Scientist: The surface this binder covers is a set of helices and adjoining loops on a DUF4806 domain-containing protein, with hydrophobic side chains lying among charged and polar ones. The binder is a 74-residue minibinder that meets it with two helices.

The target sequence is: MAEVNNNTEDIGLPAFQKHVALPLQSVEDFKYFEEELLKEDVRKNLVYMLRSFFERNLDDTVRRIWREVMSYYLMKLYTWSGTPKPNSGKEKGLAVKGSRLLLAVIEAVKHGEFEGTTIPKIENITQIFIRKAVDRLKTKR

The starting binder is: GRAEALAEAQRTLKLLTWLFEAAFRGQVLRANRRARRRGDKHASAAEVQRILEEFWAQFKEAIEARIEEIPALQ

Co-folded model of the target and the binder:
Amino acid sequence: MAEVNNNTEDIGLPAFQKHVALPLQSVEDFKYFEEELLKEDVRKNLVYMLRSFFERNLDDTVRRIWREVMSYYLMKLYTWSGTPKPNSGKEKGLAVKGSRLLLAVIEAVKHGEFEGTTIPKIENITQIFIRKAVDRLKTKR
Amino acid sequence: GRAEALAEAQRTLKLLTWLFEAAFRGQVLRANRRARRRGDKHASAAEVQRILEEFWAQFKEAIEARIEEIPALQ
């Protein structure tokens, strides 16, 4: 942590280096962040940050936001419902559905400018994106 | 105890500081995209100043709230 926390002698804007909070790298960091999101000021600031990642359309925006908040390595440990396939080796109970992180993503995207945006659409894009995390790790994109 | 409460406040303040910087950078980048659609290279200084003022007001409130939660500092 010390070397990562020395985020840098850049132009004085350490925020351009994502080093501790986001993207989340571990289950422990996810759980820690979920507890921090109980705090209204943390939640509001997260939502404000996420609104900066708008792309041309809803799908790309939701995908961009998830790339900013969760590493692909962490995504592969998670499922939408927390119920992994049998014999997957994944731990039960690691769900994106129902997380405060997901609620913040929904809030940020719902206040955007994309007509016809609904919570089910955002959730469907999220579910597919999380499910395909393993494929993205293979390509290292 | 007291040491534990201080450590918790420090962790939250670090997170809030990170979020403020990320949000400010993100909004400047968004403003730059709007400027490029207008044919400009970057957002104007006035646009960036307005973004900074908005974020500073929100960030200051969050910082003050966390400081008030630490009795040892009052």

How is each mutant judged?

Colleague: Against the incumbent, the best design so far, on which it is built. All structures and outcomes here come from computation, not from experiment.

Scientist: Take L to A at position 19 with A to L at position 23. In the binder's first helix, L19 rests on target N45 and L46, and A23 on target M49. Would this mutant be preferred?

Colleague: No, the start is predicted to bind better. The mutant has no reliable placement on the target. Perhaps alanine leaves a hollow or leucine crowds M49, but the two effects cannot be separated.

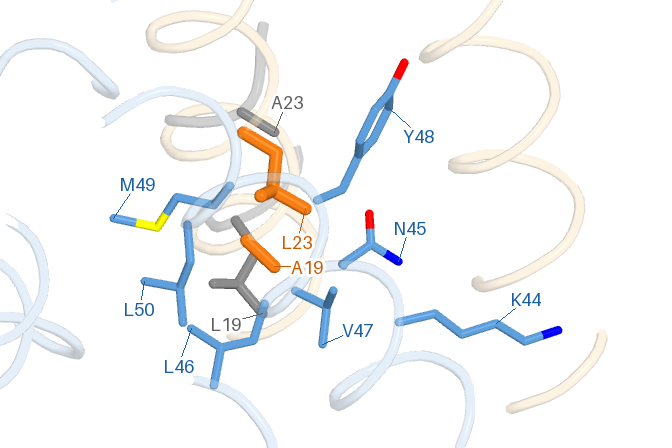
L to A at 19 and A to L at 23, overlaid on the earlier pose near target N45, L46 and M49, with old side chains gray, new ones orange and target residues blue. Each close-up shows one of several predicted models, with close polar atoms joined by dashes; the text counts only contacts that most of the models share.

Scientist: Binder L15 sits against target F33, E36 and V42. Does L to F at position 15 tighten or loosen the modelled complex?

Colleague: It loosens it, and the binder's position becomes uncertain. The rigid ring may be too bulky for a space that suits leucine.

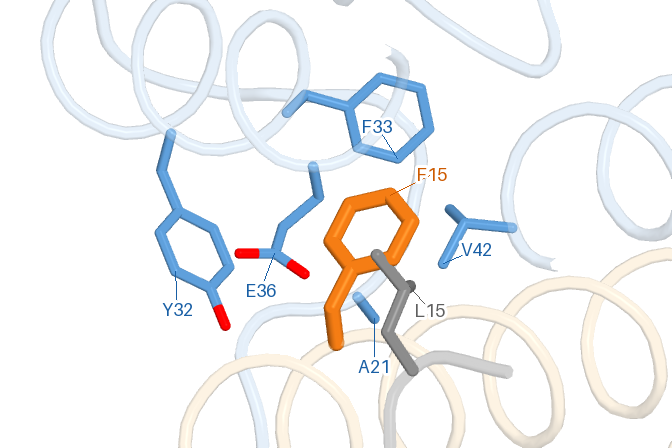
L to F at 15, with target F33, E36 and V42.

Scientist: Binder E8 forms a salt bridge with target K39 but lies near the like charge of target E36. Does E to W at position 8 make a stronger or weaker candidate?

Colleague: Weaker, the prediction suggests, with no dependable docking. Tryptophan removes the repulsion but cannot pair with lysine's charge, which probably matters more.

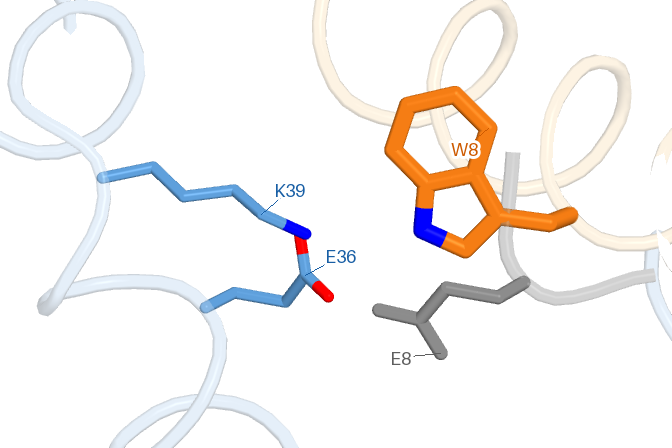
E to W at 8, beside target E36 and K39.

Scientist: Evaluate W to Q at position 18 with L to E at position 29. W18 lies on target H19, A21 and L22, while L29 has no steady partner. Better, worse or equivalent?

Colleague: A far better predicted binder, so both replacements enter the incumbent. Q18 hydrogen-bonds to the backbone of target V20 and still touches A21, while E29 forms a salt bridge with target R64. Binder A23 also gains a backbone hydrogen bond to target S52, and binder R25 meets target F53. Either new polar pairing could be seating the helix better.

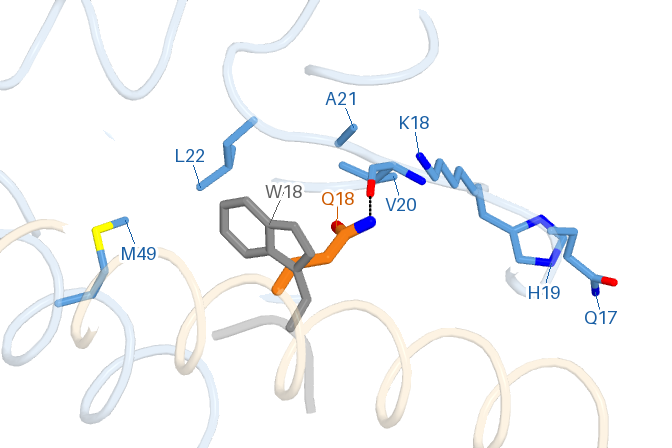
W to Q at 18, with target H19, V20, A21 and L22.

Scientist: Binder T12 hydrogen-bonds to target E36, and binder Q27 leans on target S52. Would T to V at position 12 with Q to K at position 27 help or hurt?

Colleague: Hurt, and badly, in the model. V12 only grazes target D41, K27 hardly reaches S52, and the binder shifts. Valine is about threonine's size but lacks its hydroxyl, so the lost hydrogen bond is a plausible cause, though the lysine may share the blame.

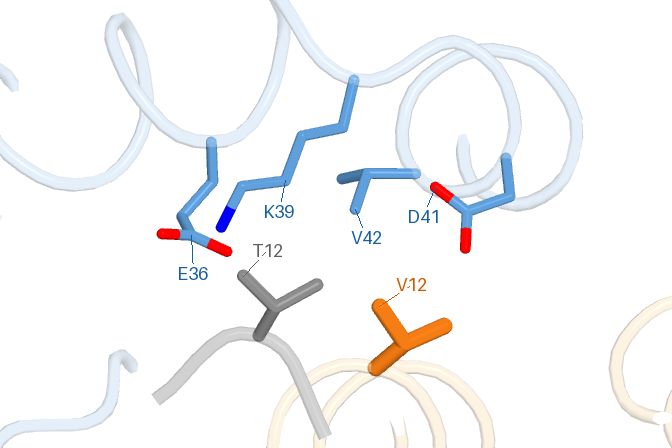
T to V at 12, near target E36, K39 and D41.

Scientist: How does K to W at position 14 with R to W at position 66 alter recognition? K14 just brushes target F16, and R66, on the second helix, makes a salt bridge with target D41.

Colleague: Predicted recognition worsens sharply. W14 settles against target H19, but W66 scarcely meets D41, and binder Q58 and F59 lose target N45. The new aromatic contact probably cannot repay what the second helix gives up.

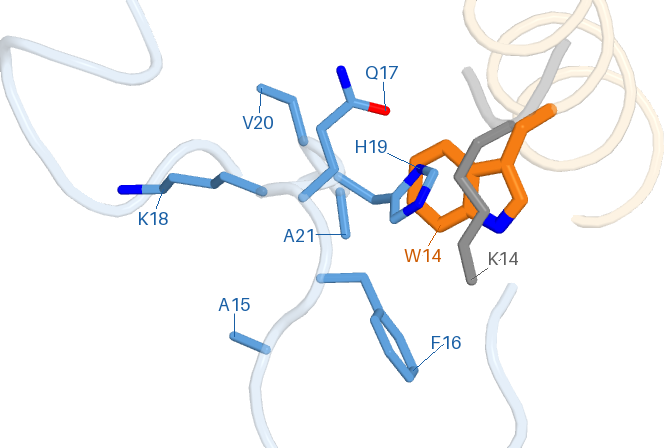
K to W at 14, near target F16 and H19.

Scientist: Would E to D at position 8 be preferred? In the incumbent, E8 both lies against target K39 and pairs with its charge.

Colleague: No, the incumbent is expected to bind better. D8 keeps the salt bridge but loses the packing and sits close to negatively charged target E36. Several second-helix contacts go too. Charge alone seems insufficient, and glutamate's extra reach probably counts.

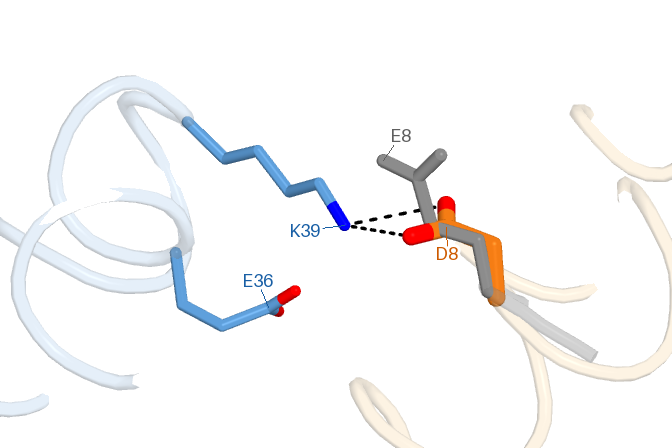
E to D at 8, with target E36 and K39.

Scientist: Binder L16 touches target V42, and binder R66 pairs with target D41. Does L to Y at position 16 with R to M at position 66 tighten or loosen things?

Colleague: It greatly loosens the modelled complex, leaving no trustworthy arrangement to inspect. Tyrosine may be too large beside V42, and neutral methionine cannot form a salt bridge. Either could be responsible.

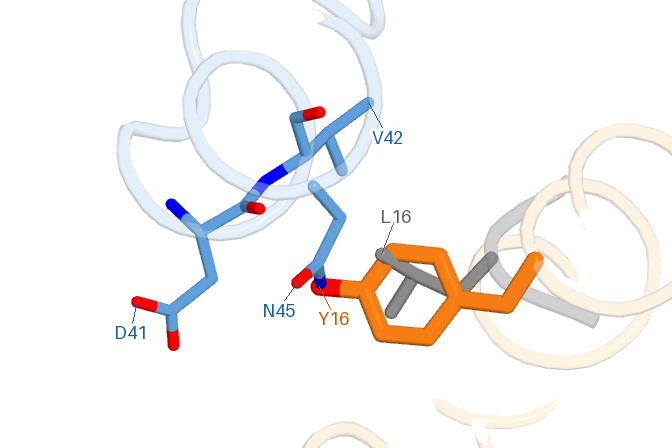
L to Y at 16, near target D41, V42 and N45.

Scientist: Binder Q18 bonds to the backbone of target V20 and touches A21. Is Q to F at position 18 a stronger or weaker candidate?

Colleague: Much weaker, it seems from the prediction. F18 lies on target A21 and L22, but the hydrogen bond disappears, as do the contacts of binder A23 and R25 with target S52 and F53. Since binder E29 is still present, this shows that position 18 matters by itself. The target loop's backbone apparently favors an amide partner over a ring.

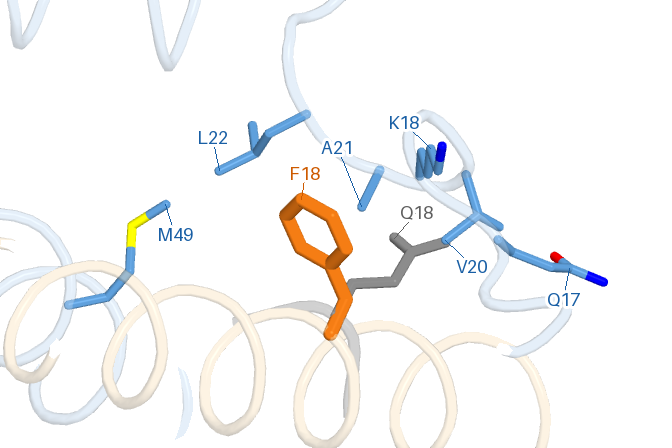
Q to F at 18, with target V20, A21 and L22.

Scientist: Evaluate K to M at position 14 with A to H at position 62. K14 skims target F16, and A62 sits against target D41.

Colleague: A far worse binder, as computed. M14 gains contact with target Q17 and H19, while H62 only grazes target D41 and N45, and binder E8 loses its packing against target K39. Histidine may fit poorly where alanine sits close, or the charge at 14 may matter.

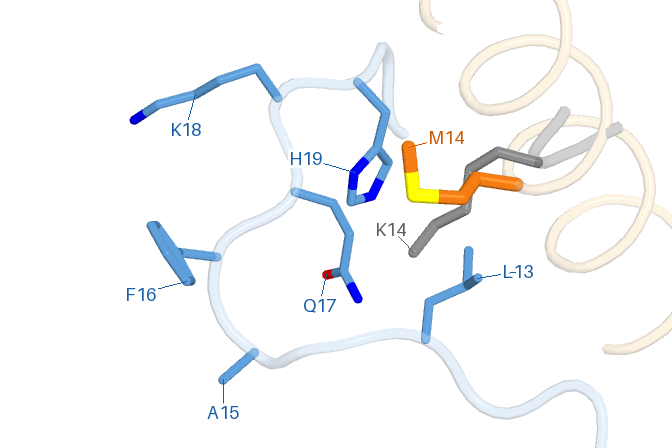
K to M at 14, near target F16, Q17 and H19.

Scientist: Binder A22 touches target M49. Would A to M at position 22 help or hurt?

Colleague: It is predicted to help, and M22 joins the incumbent. It keeps M49 and also reaches target L22, F53 and E68, while binder Q18 gains contact with target L22. The long, flexible side chain probably fills a largely hydrophobic space that alanine leaves open.

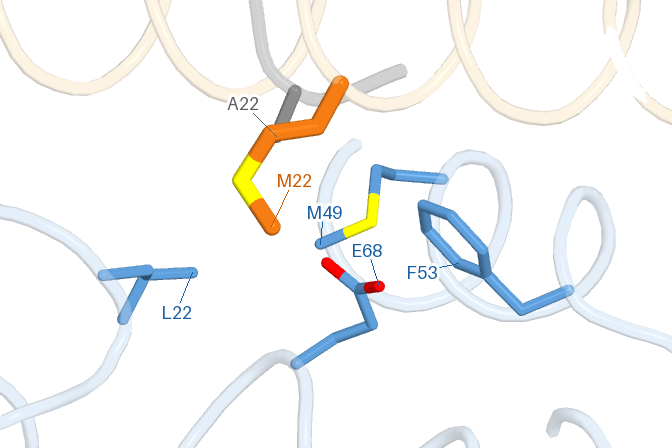
A to M at 22, among target L22, M49, F53 and E68.

Scientist: How does L to I at position 15 with F to L at position 59 alter recognition? L15 contacts target F33 and E36, and F59 covers target N45 and Y48.

Colleague: Recognition worsens in the model. I15 keeps E36 but loses F33, and L59 has no lasting target contact. Both remain hydrophobic, so shape and reach are the likely issue: isoleucine branches nearer the backbone, and leucine is shorter than phenylalanine.

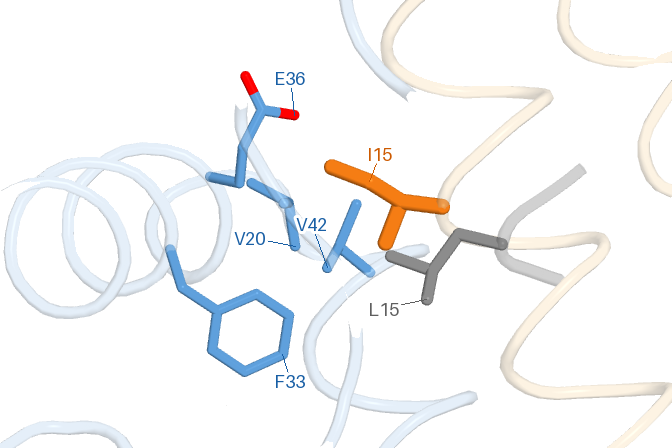
L to I at 15, with target F33, E36 and V42.

Scientist: Would A to P at position 62, where alanine rests on target D41, be preferred?

Colleague: No, neither is predicted to bind better, so alanine stays. P62 makes the same contact. Proline often disturbs a helix, but here its compact ring seems tolerated.

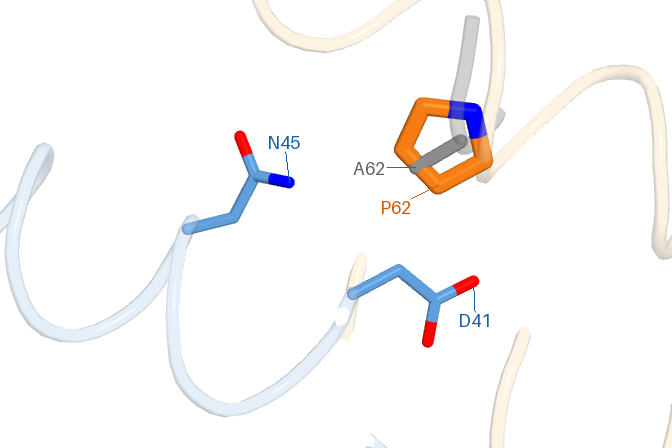
A to P at 62, beside target D41 and N45.

Scientist: Take R to K at position 30 with Q to H at position 58. R30 bonds to the backbone of target R51 and pairs with target E113. Q58 hydrogen-bonds to target N45 and lies on Y48. Tighter or looser?

Colleague: The computed complex loosens. K30 bonds to the backbones of target R51 and S52 and touches F54, but loses the salt bridge. H58 keeps only Y48. The two lost polar links may outweigh the added contacts.

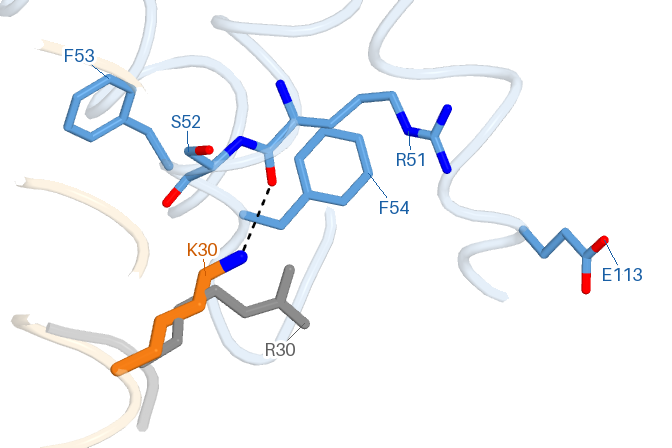
R to K at 30, with target R51, S52, F54 and E113.

Scientist: Binder E8 has its salt bridge to target K39, and binder K14 now rests on target H19. Is E to Y at position 8 with K to Q at position 14 stronger or weaker?

Colleague: Far weaker, by prediction. Q14 adds a hydrogen bond to H19, but Y8 touches K39 without pairing charges, and binder R66 ends up near that same positive lysine. This fits a need for glutamate at 8, although Q14 may also contribute.

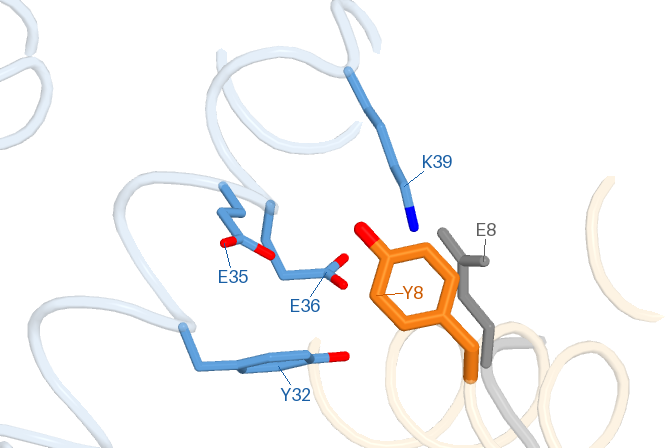
E to Y at 8, with the old binder overlaid on the new pose, near target E36 and K39.

Scientist: Evaluate R to Q at position 11 with G to L at position 26. R11 lies against target H19 and Y32, hydrogen-bonding to the latter, and G26 is only just in contact with target S52 and F53.

Colleague: A worse binder in the model. Q11 still touches Y32 but bonds instead to the backbone of target K18. L26 presses on S52 and F53, while binder A23 and R25 lose their respective contacts with those residues. Leucine may displace its neighbors, and losing the bond to Y32 may cost something too.

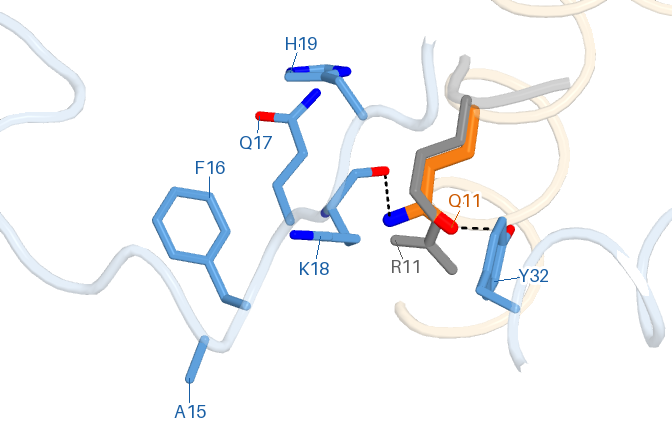
R to Q at 11, near target K18, H19 and Y32.

Scientist: Would G to S at position 26 with Q to L at position 58 help or hurt? G26 skims target S52 and F53, while Q58 bonds to target N45 and touches Y48.

Colleague: It is expected to hurt a great deal. S26 hydrogen-bonds to S52, and L58 lies along target K44, N45 and Y48 without glutamine's hydrogen bond. Binder M22 loses target F53 and E68, and binder A23 loses its bond to S52. Even a small side chain at 26 may disturb the helix's seating, but its effect is not separated from that of L58.

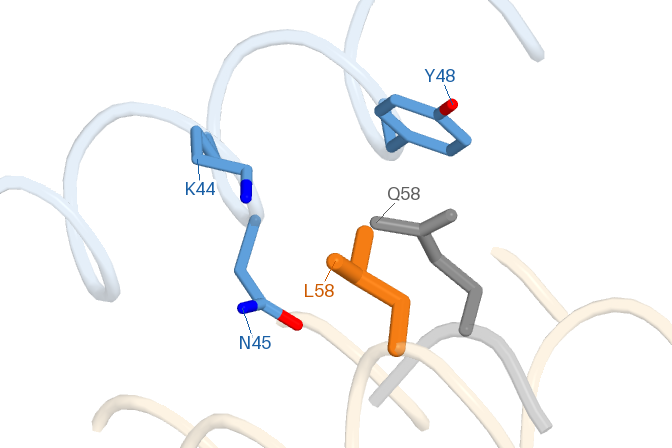
Q to L at 58, with target K44, N45 and Y48.

Scientist: Which design comes out best overall?

Colleague: The one carrying W to Q at position 18, A to M at position 22 and L to E at position 29. It is predicted to bind far better than the start, with a confidently modelled interface.

Its sequence is: GRAEALAEAQRTLKLLTQLFEMAFRGQVERANRRARRRGDKHASAAEVQRILEEFWAQFKEAIEARIEEIPALQ

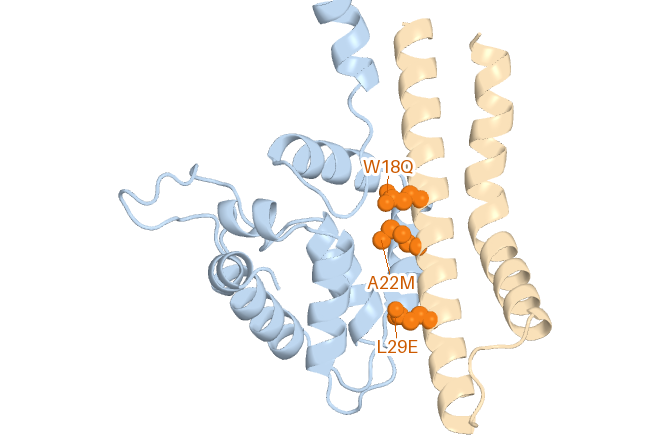
The whole final complex, with the target pale blue, the binder pale orange and the changed side chains Q18, M22 and E29 as orange spheres.

Scientist: So what does this target want from a binder?

Colleague: The predictions favor a first helix with a well-fitted hydrophobic middle: L15 on target F33, L16 on target V42, L19 on target L46, and methionine at 22 reaching target L22, M49 and F53. Beside these, they favor glutamine at 18 to bond with the target's loop backbone, and glutamate at 8 for target K39. Positions 8, 15, 18 and 22 have the clearest support, from single replacements.

Paired replacements suggest, less firmly, keeping the surrounding polar links: binder R11 to target Y32, T12 to target E36, E29 to target R64 and R30 to target E113. On the second helix, they favor Q58 and F59 against target N45 and Y48, and R66 paired with target D41.

They argue against aromatic rings at 8, 15 and 18 and a shorter acid at 8, and more tentatively against any side chain at 26 or a bulky one at 62. Giving up a salt bridge or hydrogen bond for extra contact elsewhere repeatedly fares poorly in these models.